# A minibinder on the helical face of a GIY-YIG nuclease family protein

The binder covers a surface formed by two helices and their neighbouring loops and strands, where aliphatic and aromatic side chains lie among polar ones. This surface belongs to a GIY-YIG nuclease family protein from the Terrabacteria group, and the binder is a three-helix design of 74 residues. All structures and binding outcomes here come from computation rather than measurement.

Target sequence: MTMKIKIDYFSKDIAEAIGAGIYRISVIKENGNAAPLYIGESVFVLVRCAAHLFELKKDPAYFGFTKESIDNEKITLKFEMLHQIDDRAKRKHREKEIINETLKTQDLICQNGISDRMKDIDDKIESLALFLAGE

Starting binder: MEDIDLEELPENARGFKSALENLEKQDVDPDIAEAAIYILDDIARRRSDLTALERRILAAFRRELEIYIRAKRQ

Each step mutates the template, meaning the best binder so far. Residues belong to the binder unless identified as the target's.

## Helix 2 and its helical partner

The first step combines p.Ile43Phe and p.Arg46Asp, and predicted affinity falls. Ile43 rests against target Tyr9, while Arg46 has no lasting contact. The mutant cannot be placed reliably on the target, so contacts cannot show whether the larger ring or the reversed charge is responsible. The starting design remains the template.

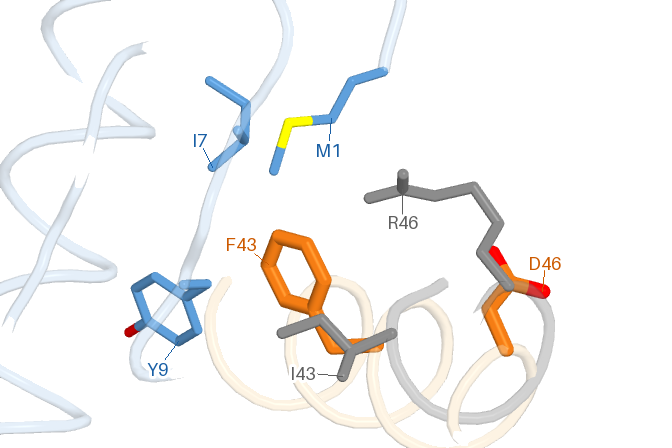
Mutations p.Ile43Phe and p.Arg46Asp near target Met1, Ile7 and Tyr9, with old side chains gray, new ones orange and target residues blue. The close-ups each come from a single predicted structure, whose polar contacts are dashed; the text counts only contacts that most of the models share.

With p.Ala35Phe, the modelled interaction gets much stronger. Alanine only grazes target Ala50 and Phe54, whereas phenylalanine lies against both and also reaches target Met1 and Leu53. The ring probably fills space over the target helix, burying nonpolar surface that a methyl group leaves uncovered. Phe35 enters the template.

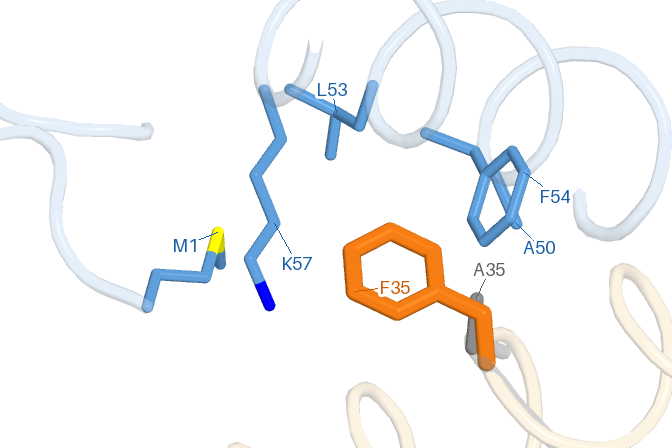
Mutation p.Ala35Phe among target Met1, Ala50, Leu53, Phe54 and Lys57.

## Helix 1 and the far end of helix 3

Next come p.Ala13Leu and p.Asn22Glu, and predicted affinity rises. Ala13 scarcely reaches target Ala15, but leucine settles against target Ala15 and Glu16. Glu22 retains asparagine's contact with target Phe44 and adds target Val43. Elsewhere, Asp31 gains target Phe54, while Gln26 loses target Val43 and Phe35 loses target Ala50. Greater reach may help at either mutated position, and both mutations are kept.

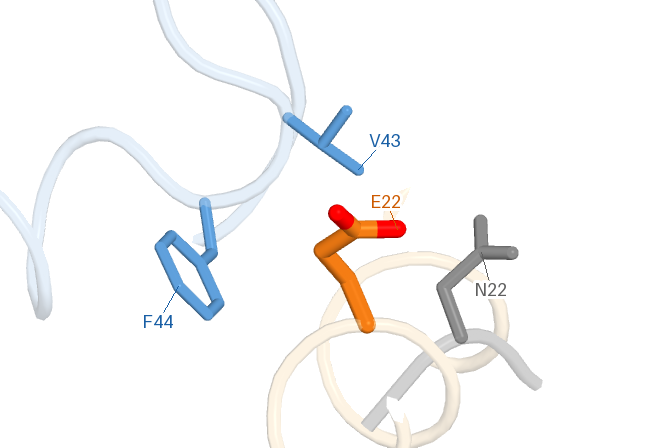
Mutation p.Asn22Glu beside target Val43 and Phe44.

After p.Ile69Val, predicted affinity is essentially unchanged. Neither side chain makes steady contact with the target from this end of helix 3, which probably explains why trimming it matters little. The template keeps Ile69.

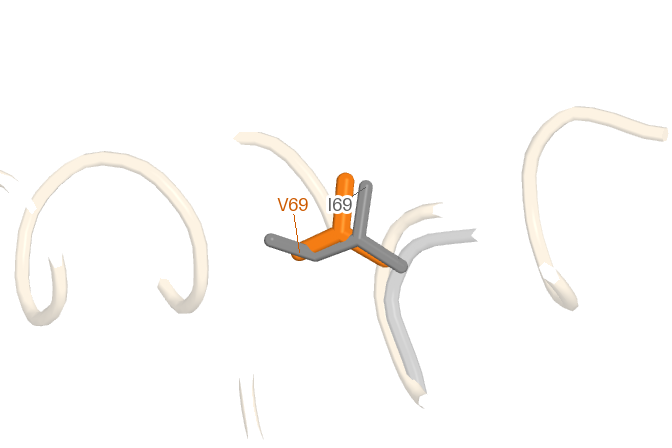
Mutation p.Ile69Val, with no target residue near enough to draw.

## Around target Tyr9 and Ser11

Pairing p.Gln26Val with p.Ile39Val makes the modelled interaction weaker. Loop residue 26 still meets target Phe44. On helix 2, Ile39 spans target Tyr9 and Ala50, but valine reaches only the tyrosine. Among other shifts, Asp31 loses target Phe54 and Phe35 loses target Lys57. Shortening residue 39 may loosen the packing, although either mutation could be responsible. Neither is kept.

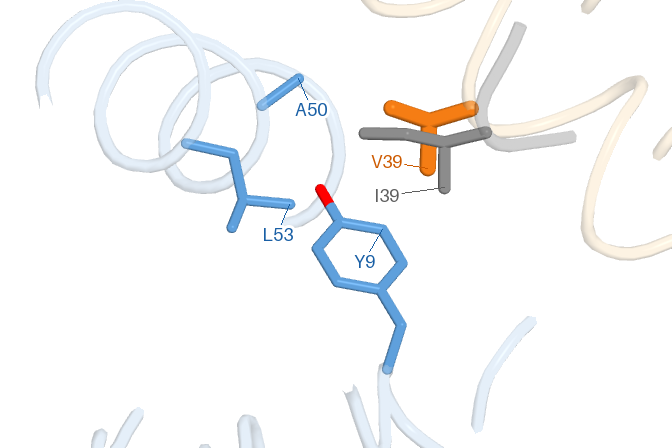
Mutation p.Ile39Val facing target Tyr9, Ala50 and Leu53.

The next step is p.Arg47Leu, and predicted affinity falls sharply. From its loop, Arg47 lies against target Ser11 and hydrogen-bonds to that residue's backbone. Leucine preserves the touch, but its side chain cannot form the bond, and some distant contacts with target Ile18 and Phe44 also disappear. This suggests that the bond helps seat the whole binder. Arg47 stays.

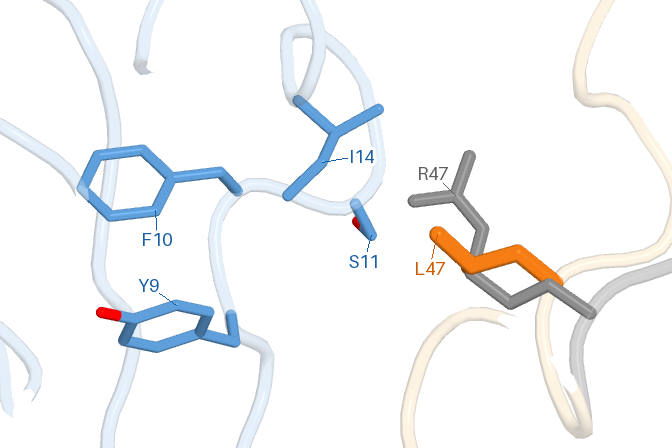
Mutation p.Arg47Leu near target Tyr9, Phe10, Ser11 and Ile14.

## The aromatic rings over target Ile18

When p.Phe16Trp and p.Phe61Ser are made together, the modelled interaction gets much weaker. On helix 1, either ring at position 16 meets target Ile18. On helix 3, Phe61 bridges target Ile18 and Val47, while serine retains only the isoleucine. A small polar residue probably covers this nonpolar patch poorly, though the bulkier tryptophan may contribute too. The template is unchanged.

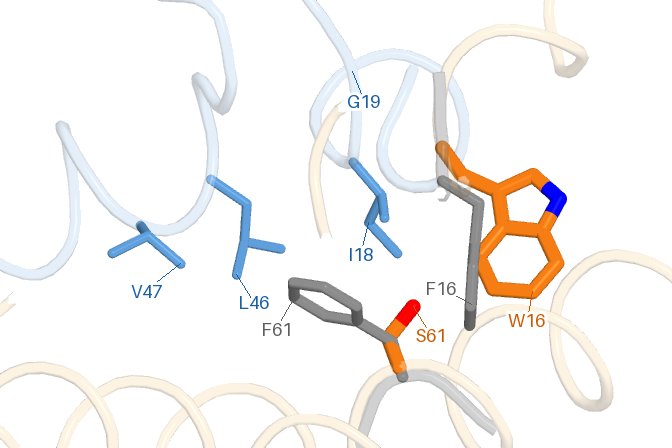
Mutations p.Phe61Ser and p.Phe16Trp around target Ile18, Gly19, Leu46 and Val47.

Combining p.Leu50Ile and p.Phe61Tyr leaves predicted affinity about level. Loop residue 50 gives up a marginal contact with target Ile14, and Tyr61 spans target Ile18 and Val47 as phenylalanine does. Set beside the serine variant, this suggests that a ring suits position 61 and that an added hydroxyl is tolerated. Neither mutation is adopted.

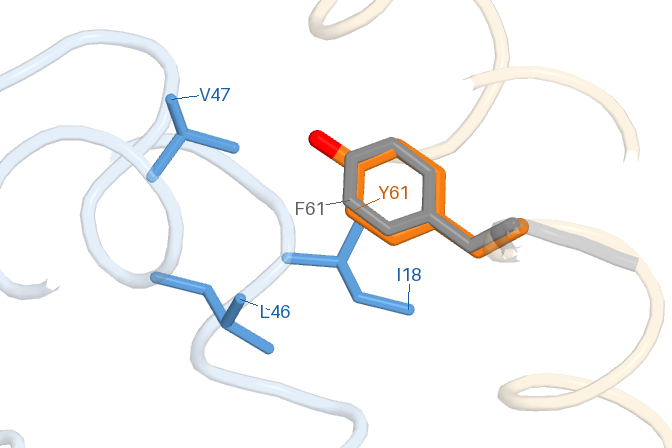
Mutation p.Phe61Tyr beside target Ile18, Leu46 and Val47.

## Target Phe44 and the helix beyond it

With p.Gln26Asp, predicted affinity falls. Aspartate touches target Phe44 as glutamine does, but it places a charge on a shorter side chain beside the ring, where shedding water may be costly. The effect could also be indirect: Asp31 loses target Phe54 and Phe35 exchanges target Lys57 for target Ala50. The mutation is dropped.

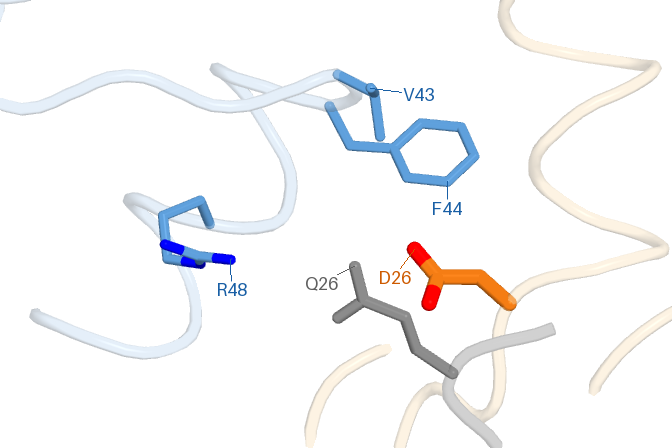
Mutation p.Gln26Asp near target Val43, Phe44 and Arg48.

The following step joins p.Gln26Met to p.Ile39Leu, and the modelled interaction gets stronger. Methionine maintains the contact with target Phe44, offering a flexible, nonpolar chain suited to an aromatic neighbour. Leu39 retains target Tyr9 and Ala50 and adds target Leu53. Because leucine and isoleucine are the same size, this extra reach probably reflects their different branching.

Elsewhere, Ser18 gains a hydrogen bond to target Asp86, Phe35 regains target Ala50, Val28 moves from target Phe44 to target Val47, and Ile43 leaves target Tyr9. The credit cannot be divided between the mutations, and both enter the template.

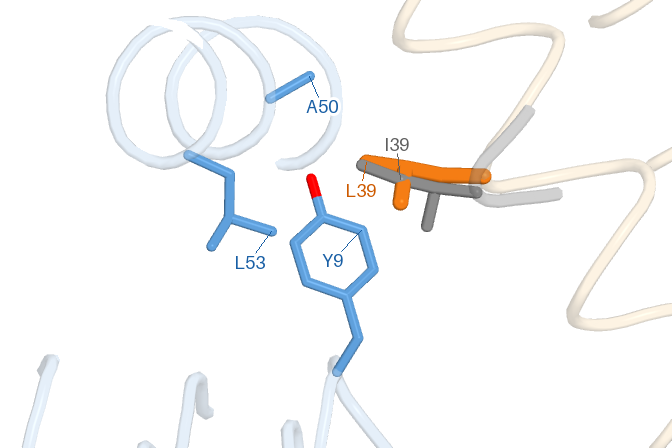
Mutation p.Ile39Leu facing target Tyr9, Ala50 and Leu53.

## The edge from target Gln84 to Asp86

Introducing p.Gly15Tyr lowers predicted affinity. Gly15, on helix 1, only brushes target Gly19 and Gln84. Tyrosine hydrogen-bonds to the backbone of target Gln84 and lies along target Gln84, Ile85 and Asp86, while Ala19 loses target Ile18. The added contacts do not explain the decline, though accommodating the ring may disturb how the helix sits. Gly15 stays.

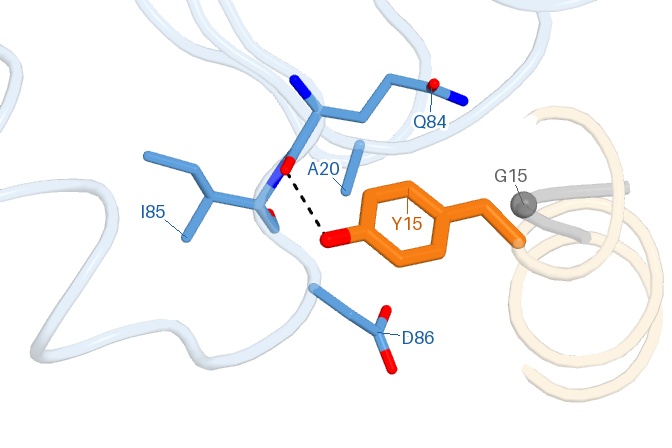
Mutation p.Gly15Tyr beside target Ala20, Gln84, Ile85 and Asp86.

Under p.Ser18Trp and p.Leu50Glu, the modelled interaction holds roughly steady. Trp18 exchanges serine's hydrogen bond to target Asp86 for packing along target residues 84 to 86, and Glu50 lacks leucine's faint contact with target Ile14. Gains and losses, here and elsewhere, may cancel. The template stays as it is.

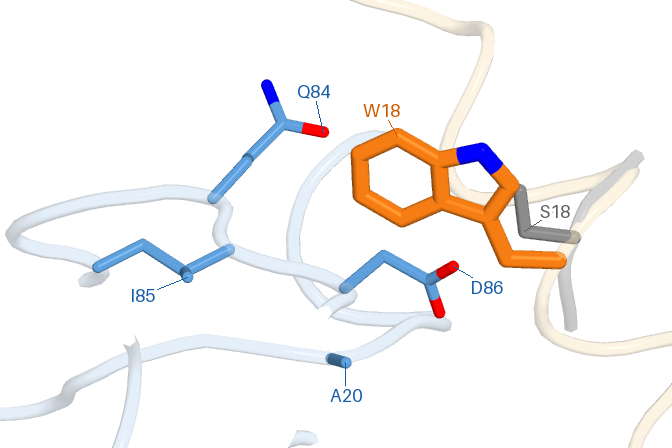
Mutation p.Ser18Trp near target Ala20, Gln84, Ile85 and Asp86.

## Across the two target helices

The pair p.Leu13Ile and p.Glu22Ala brings a large fall in predicted affinity. Ile13 holds target Ala15 but loses target Glu16, and Ala22 holds target Val43 but loses target Phe44. The bond from Ser18 to target Asp86 also goes. Reduced reach at either position could unsettle helix 1, and neither mutation is kept.

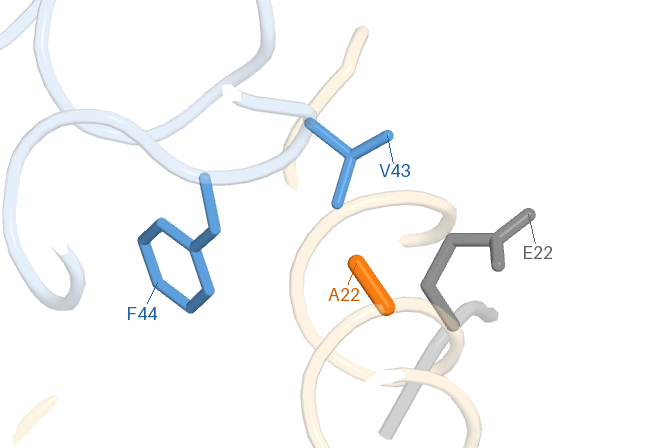
Mutation p.Glu22Ala beside target Val43 and Phe44, with the old binder laid onto the new pose.

With p.Asn12Tyr and p.Phe35Glu, the modelled interaction gets far weaker. In the template, Asn12 hydrogen-bonds to target Glu16 and makes a backbone hydrogen bond with target Gln84, while Phe35 covers target Ala50, Leu53, Phe54 and Lys57. The mutant's placement is uncertain, so its contacts are unknown. A charge on that largely nonpolar patch and the removal of asparagine's amide are both plausible causes. Both mutations are discarded.

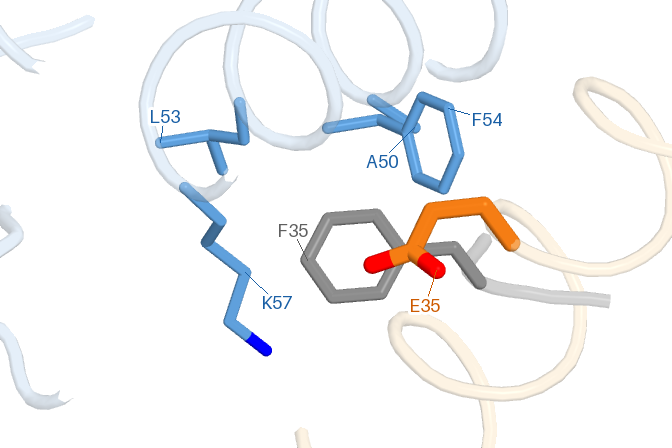
Mutation p.Phe35Glu with target Ala50, Leu53, Phe54 and Lys57.

After p.Ile57Trp, predicted affinity falls steeply. Ile57, on helix 3, only skims target Ala15 and Ile18, and no dependable arrangement of the complex emerges with tryptophan. The large ring may crowd the interface or the binder's own helices, since a light contact need not mean spare room. Ile57 is retained.

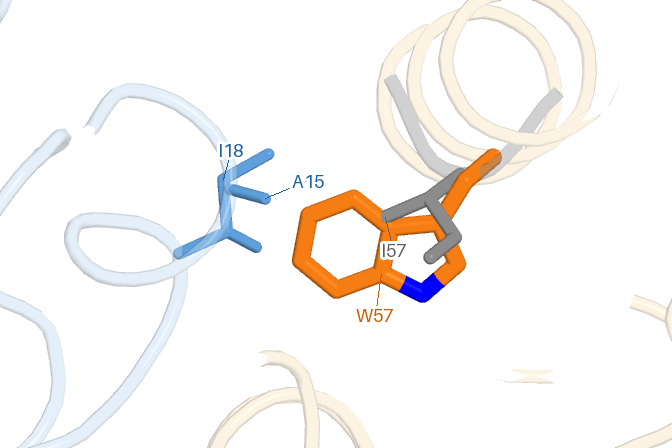
Mutation p.Ile57Trp with target Ala15 and Ile18.

Making p.Leu13Ala alongside p.Leu65Ile weakens the modelled interaction greatly. Ala13 loses leucine's contacts with target Ala15 and Glu16, and residue 65 on helix 3 loses its slight touch on target Val47. Further along helix 1, Ser18, Ala19 and Glu22 part from target Asp86, Ile18 and Phe44, respectively. This fits a role for Leu13 in seating the helix, although no step changes it alone. The template is retained.

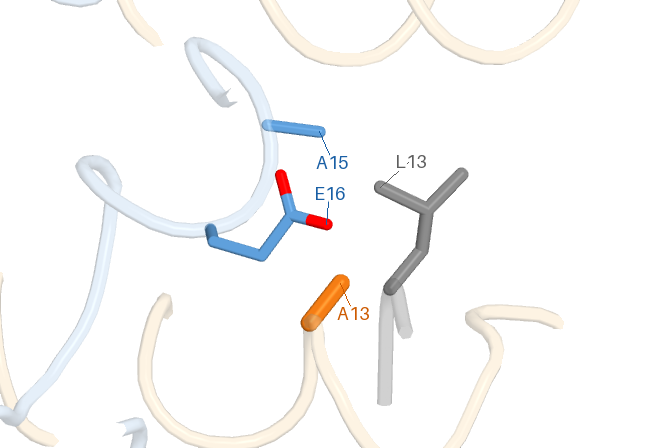
Mutation p.Leu13Ala beside target Ala15 and Glu16.

## The whole interface

The best design carries p.Ala13Leu, p.Asn22Glu, p.Gln26Met, p.Ala35Phe and p.Ile39Leu. Its predicted affinity is far above that of the start, and its interface is modelled with confidence.

Final binder: MEDIDLEELPENLRGFKSALEELEKMDVDPDIAEFAIYLLDDIARRRSDLTALERRILAAFRRELEIYIRAKRQ

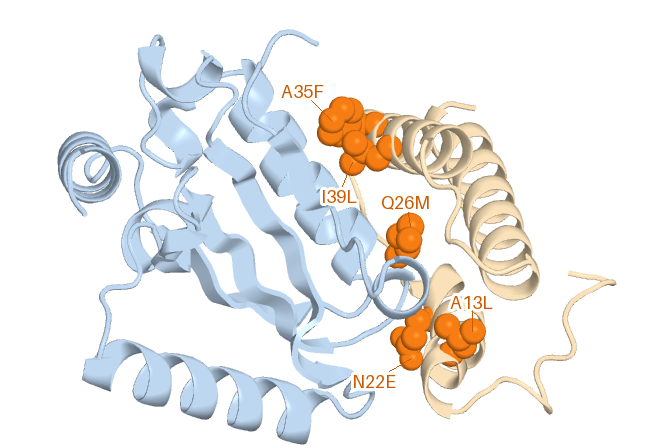
The final complex, with the target pale blue, the binder pale orange and side chains that differ from the start as orange spheres.

The predictions favor a binder that covers this target's nonpolar patches and forms hydrogen bonds at their borders. The clearest evidence supports phenylalanine at 35, over target Ala50, Leu53 and Phe54, and arginine at 47, bonded to the backbone of target Ser11. Paired mutations support leucine at 13 and 39, glutamate at 22 and methionine at 26 beside target Phe44, and an aromatic ring at 61 across target Ile18 and Val47. Asn12 and Ser18 supply further hydrogen bonds, though their separate worth is untested.

The predictions disfavor aspartate at 26, leucine at 47, and large rings at 15 and 57. Less directly, they argue against shortening residues 13, 22, 39 or 61, or placing a negative charge at 35. Above all, they favor side chains that fit the available space while preserving neighbouring contacts, since extra contacts alone do not ensure higher predicted affinity.